# Shaping a minibinder against a CBS-domain protein

The target is a putative signal transduction protein with CBS domains from Methanohalophilus.

Target sequence: MFSEREPDKGRLSKEEVYSDLDEKCSRIFVKDIMKTRPVTIKGDDSVERVLEVFNENQFHTYPVVEKNGNFLGIIDQNIILQLLLTHRAPRLDHTHLMAVKSLSESARGIMIPHPVTIPPEMDLCEVAEIMIKHKVERFCVVDNDKLAGIICKPDVIKAIYSLRG

Starting binder: MKIKLTADEFPRKPRTFYVLKIEIQSEKDPDYKLEFFAVFRDKEKFKKAVEAAERIAKEVEGYEDTAENIIKVNSLFVDAVKKVKQ

Every structure and binding effect described here is computed; none has been measured.

## The loops and the neighboring sheet

Problem: In the binder's loops, Arg12 forms salt bridges with the target's Asp123 and Glu129, while Arg15 grazes its Glu126 and Thr66 its Leu97. What do Arg12→Trp, Arg15→His and Thr66→Arg together do to predicted affinity?

Solution: They reduce it, and the variant cannot be placed reliably on the target. Removing positive charge opposite acidic residues is a plausible cause, though no mutation is tested alone. The starting binder remains the template, the best design so far.

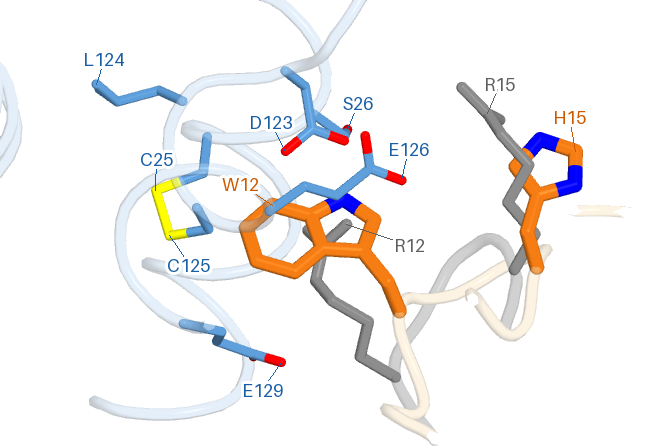
Arg12→Trp and Arg15→His are overlaid on the template's pose near the target's Asp123, Glu126 and Glu129, with old side chains gray, new ones orange and target residues blue. Dashes in these pictures mark polar contacts in a single prediction; the description keeps to bonds found in a majority of the models.

Problem: Binder loop residue Arg41 forms a salt bridge with the target's Glu126. Can you predict the consequence of Arg41→Tyr?

Solution: Probably stronger engagement, and this variant becomes the template. Tyrosine both hydrogen-bonds to Glu126 and lies against it. The binder's Arg15 takes up the salt bridge and bonds to the target's Glu121 backbone, so the gain may come from adding packing while preserving charge pairing.

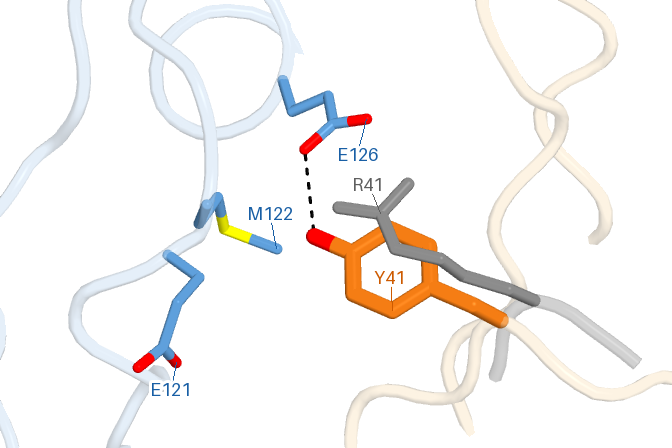
Arg41→Tyr is shown with the target's Glu121, Met122 and Glu126.

Problem: The binder's Phe10 (first strand) rests on the target's Glu129 and Lys133, Val39 (third strand) touches its Met122, and Lys82 (second helix) pairs with its Asp145. Are Phe10→Asn, Val39→Tyr and Lys82→Asn likely to strengthen binding?

Solution: No, they probably weaken it greatly. Asn10 hydrogen-bonds to Lys133, Asn82 finds no lasting partner, and Tyr39 spreads over the target's Val116, Ile118, Met122 and Ile130. The binder's Val19 and Phe37 lose Ile130, suggesting that tyrosine crowds its neighbors, although the other mutations may share the blame.

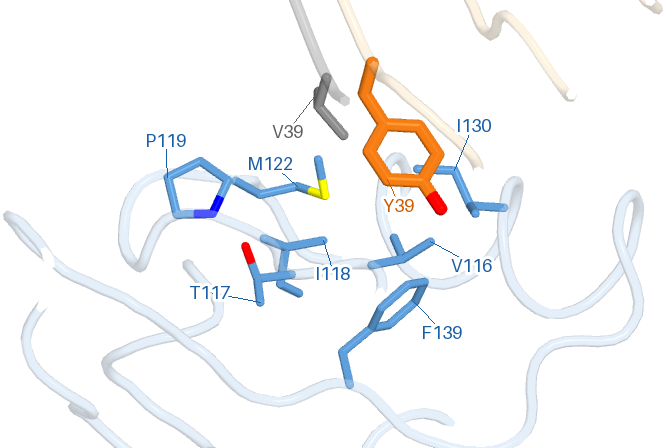
Val39→Tyr is shown with the target's Val116, Ile118, Met122 and Ile130.

Problem: The binder's Lys21 (second strand) touches the target's His134, and Phe37 (third strand) covers its Val116, Ile130, His134 and Val136. What do Lys21→Trp and Phe37→Met do to predicted affinity?

Solution: They raise it, and both enter the template. The pose shifts: Trp21 now covers Val116, His134 and Val136, while Met37 keeps Val116 and Ile130. The slimmer methionine may make room for a broad ring on this largely nonpolar patch.

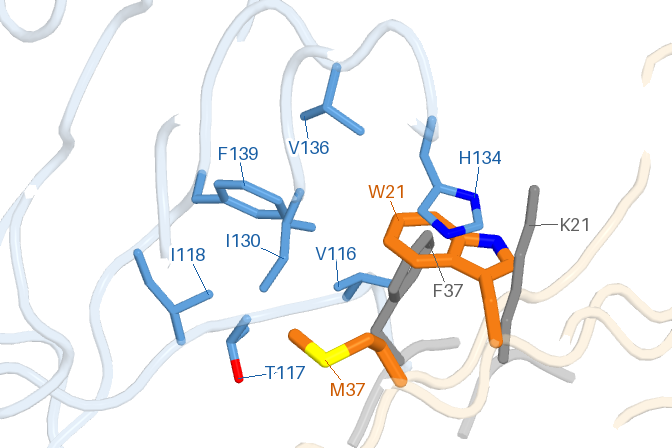
Lys21→Trp and Phe37→Met are shown with the target's Val116, Ile130, His134 and Val136.

Problem: The binder's Phe10 still lies against the target's Glu129 and Lys133. What follows from Phe10→Trp?

Solution: Probably no change in engagement, so Phe10 stays. Tryptophan touches the same residues, suggesting that phenylalanine already covers the useful surface.

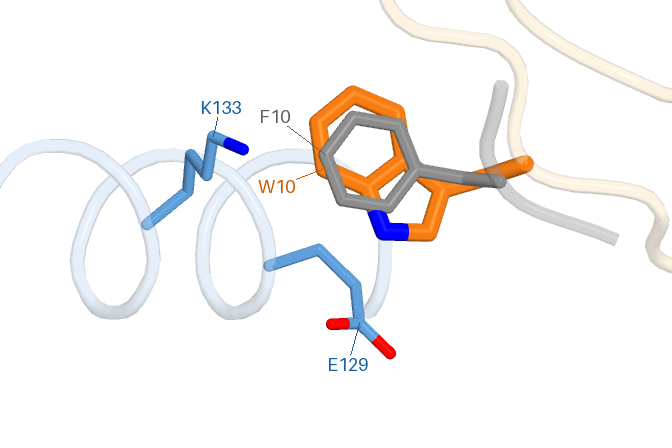
Phe10→Trp is shown with the target's Glu129 and Lys133.

Problem: Binder loop residue Pro14 sits against the target's Ser26. Is Pro14→Val likely to strengthen binding?

Solution: Yes, likely, and Val14 joins the template. It touches the target's Asp22 as well as Ser26, and the binder's Arg12 also settles against Asp22. Unlike proline, valine has a backbone NH to donate, and a backbone hydrogen bond to Asp22 appears. Both packing and bonding may help seat the loop.

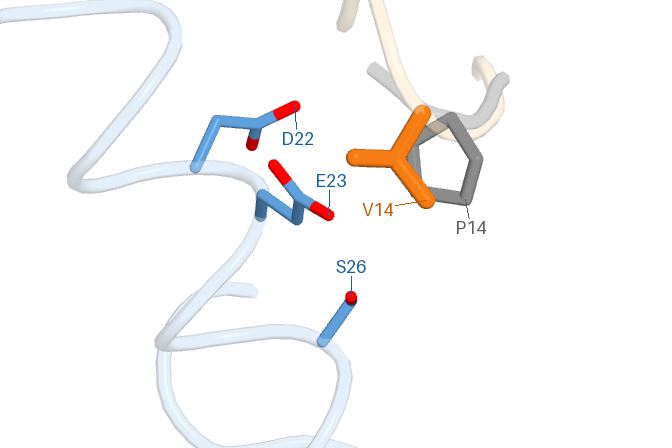
Pro14→Val is shown with the target's Asp22 and Ser26.

Problem: The binder's Arg12 now pairs with the target's Asp22, Asp123 and Glu126, Phe36 (third strand) brushes its Val116, and Tyr41 bonds to Glu126. What do Arg12→His, Phe36→Tyr and Tyr41→Trp do to predicted affinity?

Solution: They reduce it, so the template stands. Trp41 keeps the bond and packs more widely, while Tyr36 makes only glancing contact. His12 bonds to the target's Glu129, but the salt bridges vanish. Shorter and mostly uncharged, histidine is probably a poor substitute here.

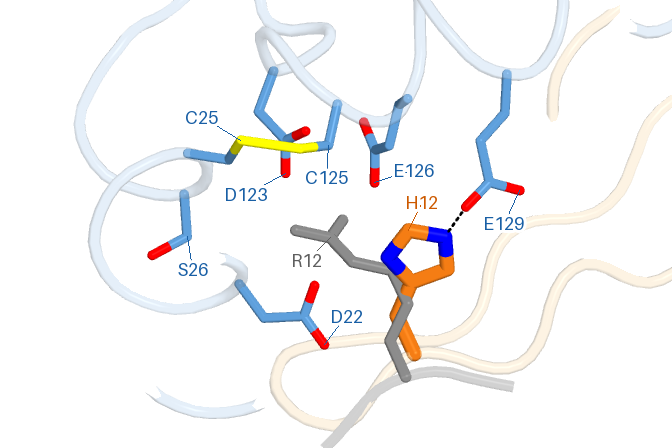
Arg12→His is shown with the target's Asp22, Asp123, Glu126 and Glu129.

## Around the target's His114 and Val116

Problem: The binder's Phe36 only skims the target's Val116, and Ile71 and Asn74, in the second helix, only skim its His114. What would you predict for Phe36→Trp, Ile71→Leu and Asn74→Gln?

Solution: Probably stronger engagement, and all are carried forward. Trp36 lies on His114, Leu71 meets the target's Pro113, and the longer Gln74 reaches the His114 backbone with a hydrogen bond. The binder's Ser75 and Val78 also engage His114, though Val14 loses its backbone bond. Closer cover of this target loop probably explains the joint gain.

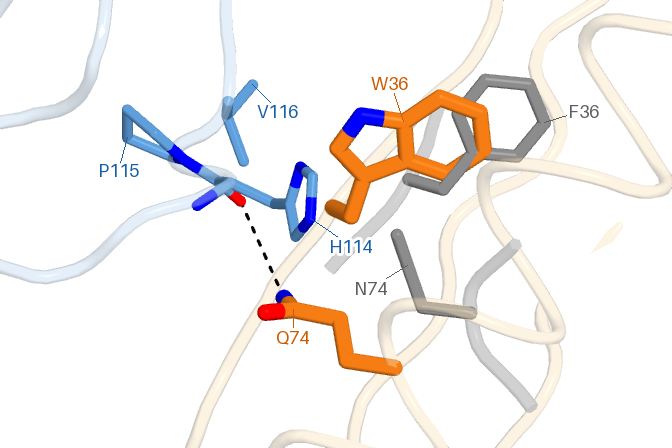
Phe36→Trp and Asn74→Gln are shown with the target's His114, Pro115 and Val116.

Problem: The binder's Trp21 spans the target's Val116, His134 and Val136. Is the reversal Trp21→Lys likely to strengthen binding?

Solution: No, it probably weakens it, and Trp21 stays. Lysine touches only His134, and the binder's Met37 trades the target's Phe139 for His134. This lone mutation shows that tryptophan matters in its own right, presumably by covering the valines.

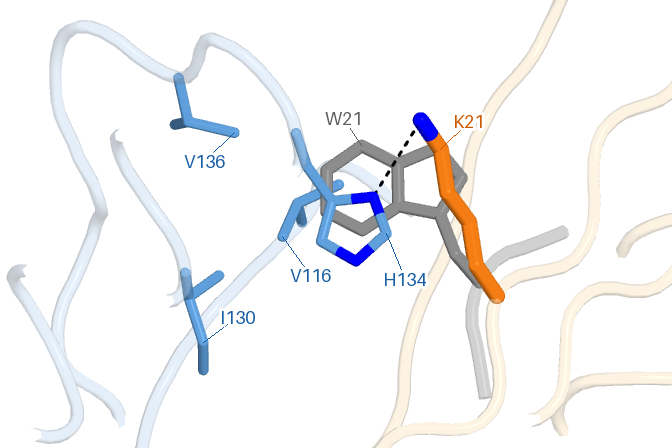
Trp21→Lys is shown with the target's Val116, His134 and Val136.

## The rim and the center of the interface

Problem: The binder's Arg12 and Arg15 pair with the target's acidic patch around Glu126, and Val14 rests on its Asp22 and Ser26. What do Arg12→Gln, Val14→Ile and Arg15→Gln do to predicted affinity?

Solution: They reduce it. Gln12 and Ile14 barely reach the target, and Gln15 holds no steady contact. Neutral glutamine cannot form salt bridges, and new binder contacts with the target's His94 apparently do not compensate.

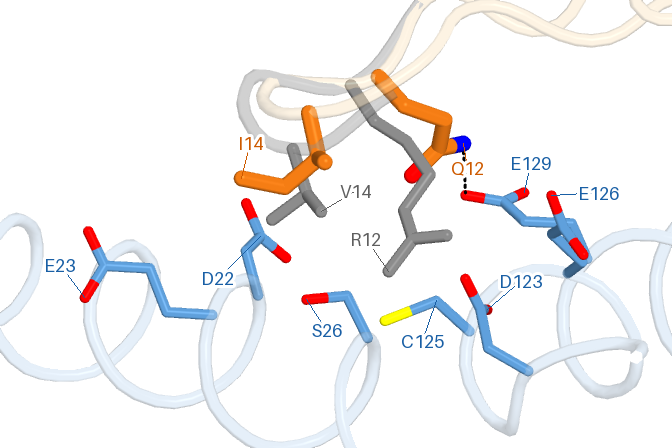
Arg12→Gln and Val14→Ile are shown with the target's Asp22, Ser26, Asp123 and Glu126.

Problem: The binder's Thr6 (first strand) touches the target's His134, and Met37 touches its Val116, Ile130 and Phe139. How should Thr6→Phe and Met37→Ile affect engagement?

Solution: Probably no change, so neither is kept. Phe6 stays on His134, and Ile37 retains Val116 and Ile130 but misses Phe139. Position 37 seems to accept another medium-sized nonpolar side chain, unless opposing effects cancel.

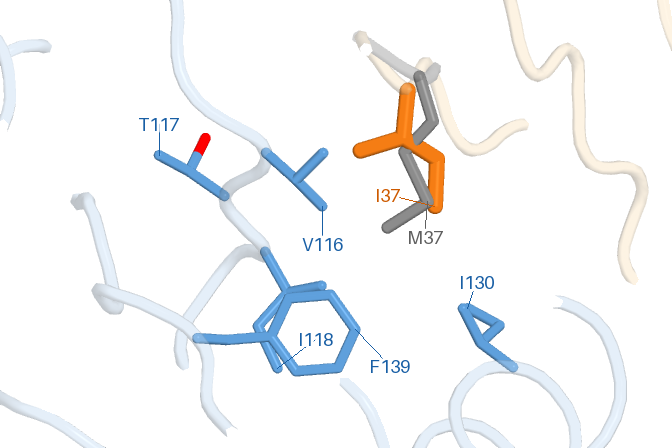
Met37→Ile is shown with the target's Val116, Ile130 and Phe139.

Problem: Binder loop residue Lys28 has no lasting target contact. Is Lys28→Arg likely to strengthen binding?

Solution: No, it is probably neutral, and Lys28 stays. Arginine keeps the charge and likewise finds no partner.

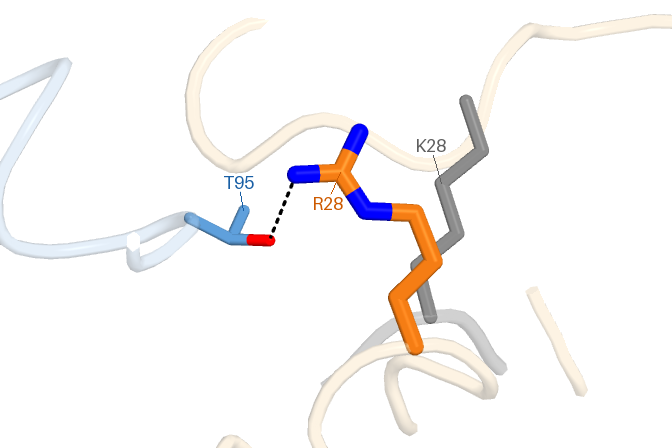
Lys28→Arg is shown with the target's Thr95.

Problem: The binder's Trp21 covers the target's Val116, His134 and Val136, while Glu35 (third strand) grazes its His114 to Val116 stretch. What do Trp21→Val and Glu35→Asp do to predicted affinity?

Solution: They reduce it. Asp35 remains marginal, and Val21, like lysine earlier, reaches only His134. Being nonpolar is apparently not enough at position 21; breadth matters too.

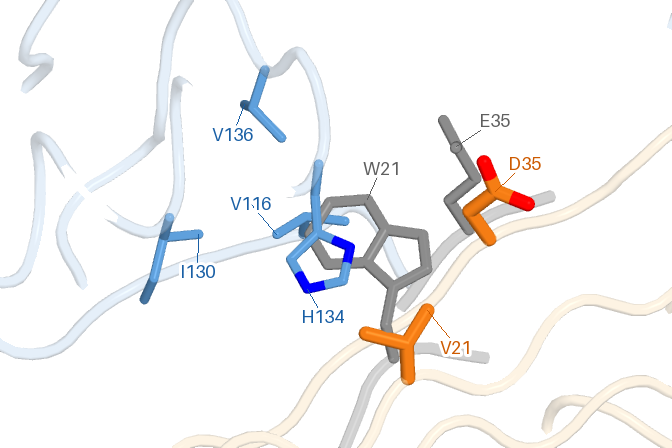
Trp21→Val and Glu35→Asp are shown with the target's Val116, His134 and Val136.

## The target's Glu126 helix and its surroundings

Problem: The binder's Arg12 pairs with the target's Asp22, Asp123 and Glu126, and Phe17 (second strand) lies across its Glu126, Glu129 and Ile130. What do you predict for Arg12→Tyr with Phe17→Val?

Solution: Probably weaker engagement. Tyr12 bonds to the target's Cys125 backbone and packs on the glutamates, but forms no salt bridges. The smaller Val17 keeps only Glu126. Lost charge, lost cover of Ile130, or both could be responsible.

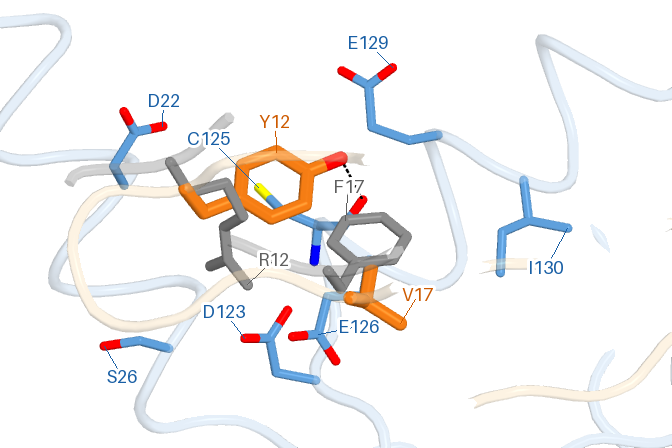
Arg12→Tyr and Phe17→Val are shown with the target's Cys125, Glu126, Glu129 and Ile130.

Problem: Binder loop residue Lys13 brushes the target's Ser19 and Asp22, while Arg15 pairs with its Glu126. Are Lys13→Leu and Arg15→Glu likely to strengthen binding?

Solution: No, they probably weaken it severely, and no reliable pose emerges. The loop loses positive charge and gains a carboxylate facing an acidic surface, so repulsion is a reasonable inference.

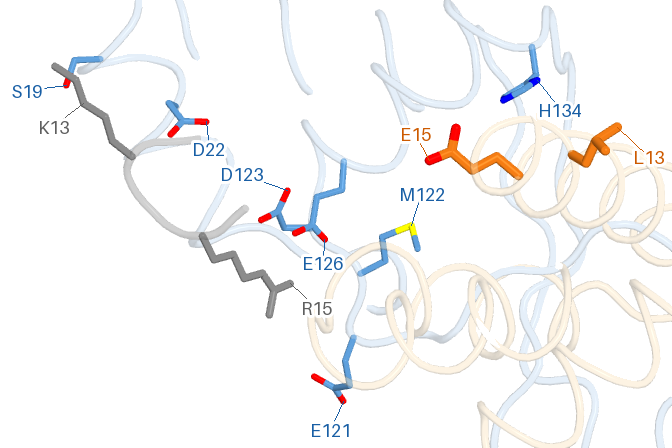
Lys13→Leu and Arg15→Glu are overlaid on the template's pose near the target's Ser19, Asp22 and Glu126.

Problem: The binder's Val19 (second strand) touches the target's Ile130. What does Val19→Glu do to predicted affinity?

Solution: It reduces it sharply, leaving no trustworthy pose. Glutamate would probably have to shed water against a hydrocarbon side chain that offers its charge nothing in return.

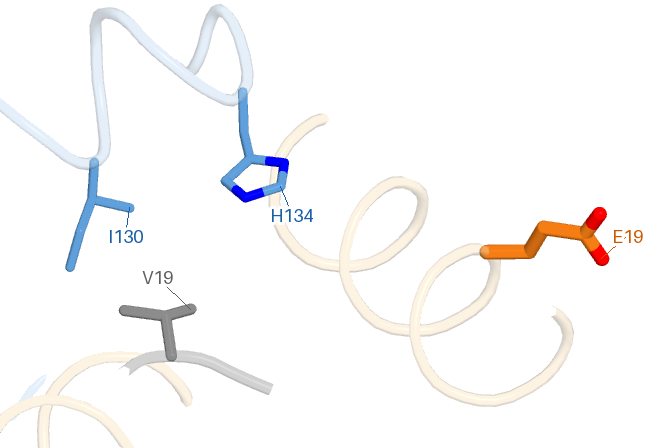
Val19→Glu is overlaid on the template's pose near the target's Ile130 and His134.

Problem: The binder's Arg12 engages the target's acidic patch, Phe17 its Glu126, Glu129 and Ile130, and Met37 its Val116, Ile130 and Phe139. What follows from Arg12→Ala, Phe17→Trp and Met37→Arg?

Solution: Probably much weaker engagement. The pose shifts, Ala12 loses contact, and both Trp17 and Arg37 miss Ile130. Arg37 bonds to the target's His134, while the binder's Trp21 comes off Val116 and Val136. Lost salt bridges and a charge in the nonpolar center may both contribute.

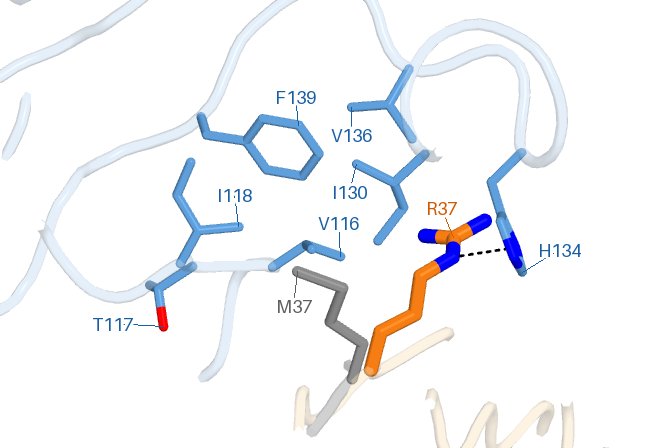
Met37→Arg is shown with the target's Val116, Ile130, His134 and Phe139.

Problem: The binder's Glu35 grazes the target's His114 to Val116 stretch, and Leu71 rests on its Pro113. Are Glu35→Lys and Leu71→Lys likely to strengthen binding?

Solution: No, they are probably neutral, and the template stands. Lys35 remains marginal, and Lys71 leaves Pro113 to brush the target's Leu103. Both positions seem peripheral enough to tolerate a positive charge.

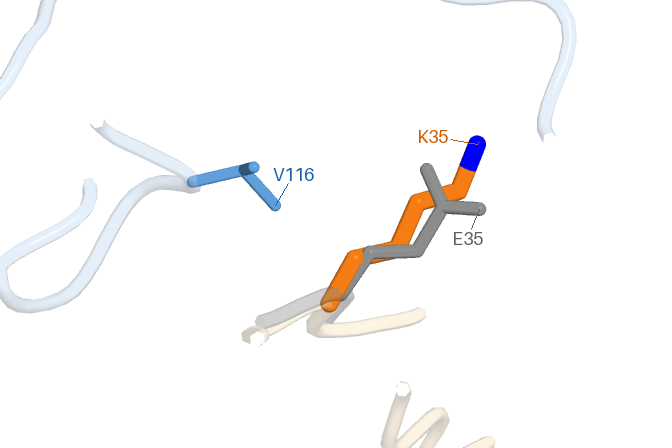
Glu35→Lys is shown with the target's Val116.

## The whole interface

The best design carries Pro14→Val, Lys21→Trp, Phe36→Trp, Phe37→Met, Arg41→Tyr, Ile71→Leu and Asn74→Gln. It is predicted to bind far better than the starting binder, with a confidently modelled interface.

Final binder: MKIKLTADEFPRKVRTFYVLWIEIQSEKDPDYKLEWMAVFYDKEKFKKAVEAAERIAKEVEGYEDTAENILKVQSLFVDAVKKVKQ

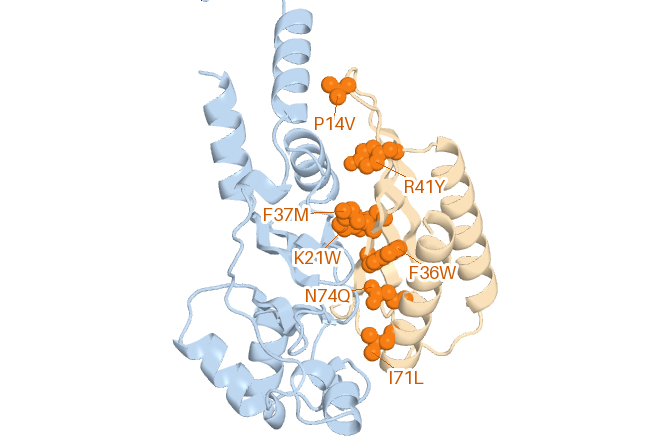
The final complex shows the target in pale blue and the binder in pale orange, with side chains that differ from the start as orange spheres.

What does this target want from a binder? Over its Val116, Ile130 and Val136, the predictions favor nonpolar cover: a broad tryptophan at binder position 21, valine at 19, methionine or isoleucine at 37, and phenylalanine at 17. Binder position 10 takes either phenylalanine or tryptophan against the target's Glu129 and Lys133.

Opposite the target's Asp22, Asp123 and Glu126, they favor arginines at binder positions 12 and 15, although these were only ever replaced alongside other mutations. Valine at 14 and tyrosine at 41 each help on their own. Around the target's His114, the binder's Trp36 and Gln74 are favored as part of a group with Leu71, which appears replaceable.

The predictions argue against placing charge in the nonpolar center, shrinking the binder's Trp21, stripping positive charge from its Arg12 to Arg15 loop and, less certainly, enlarging its Val39.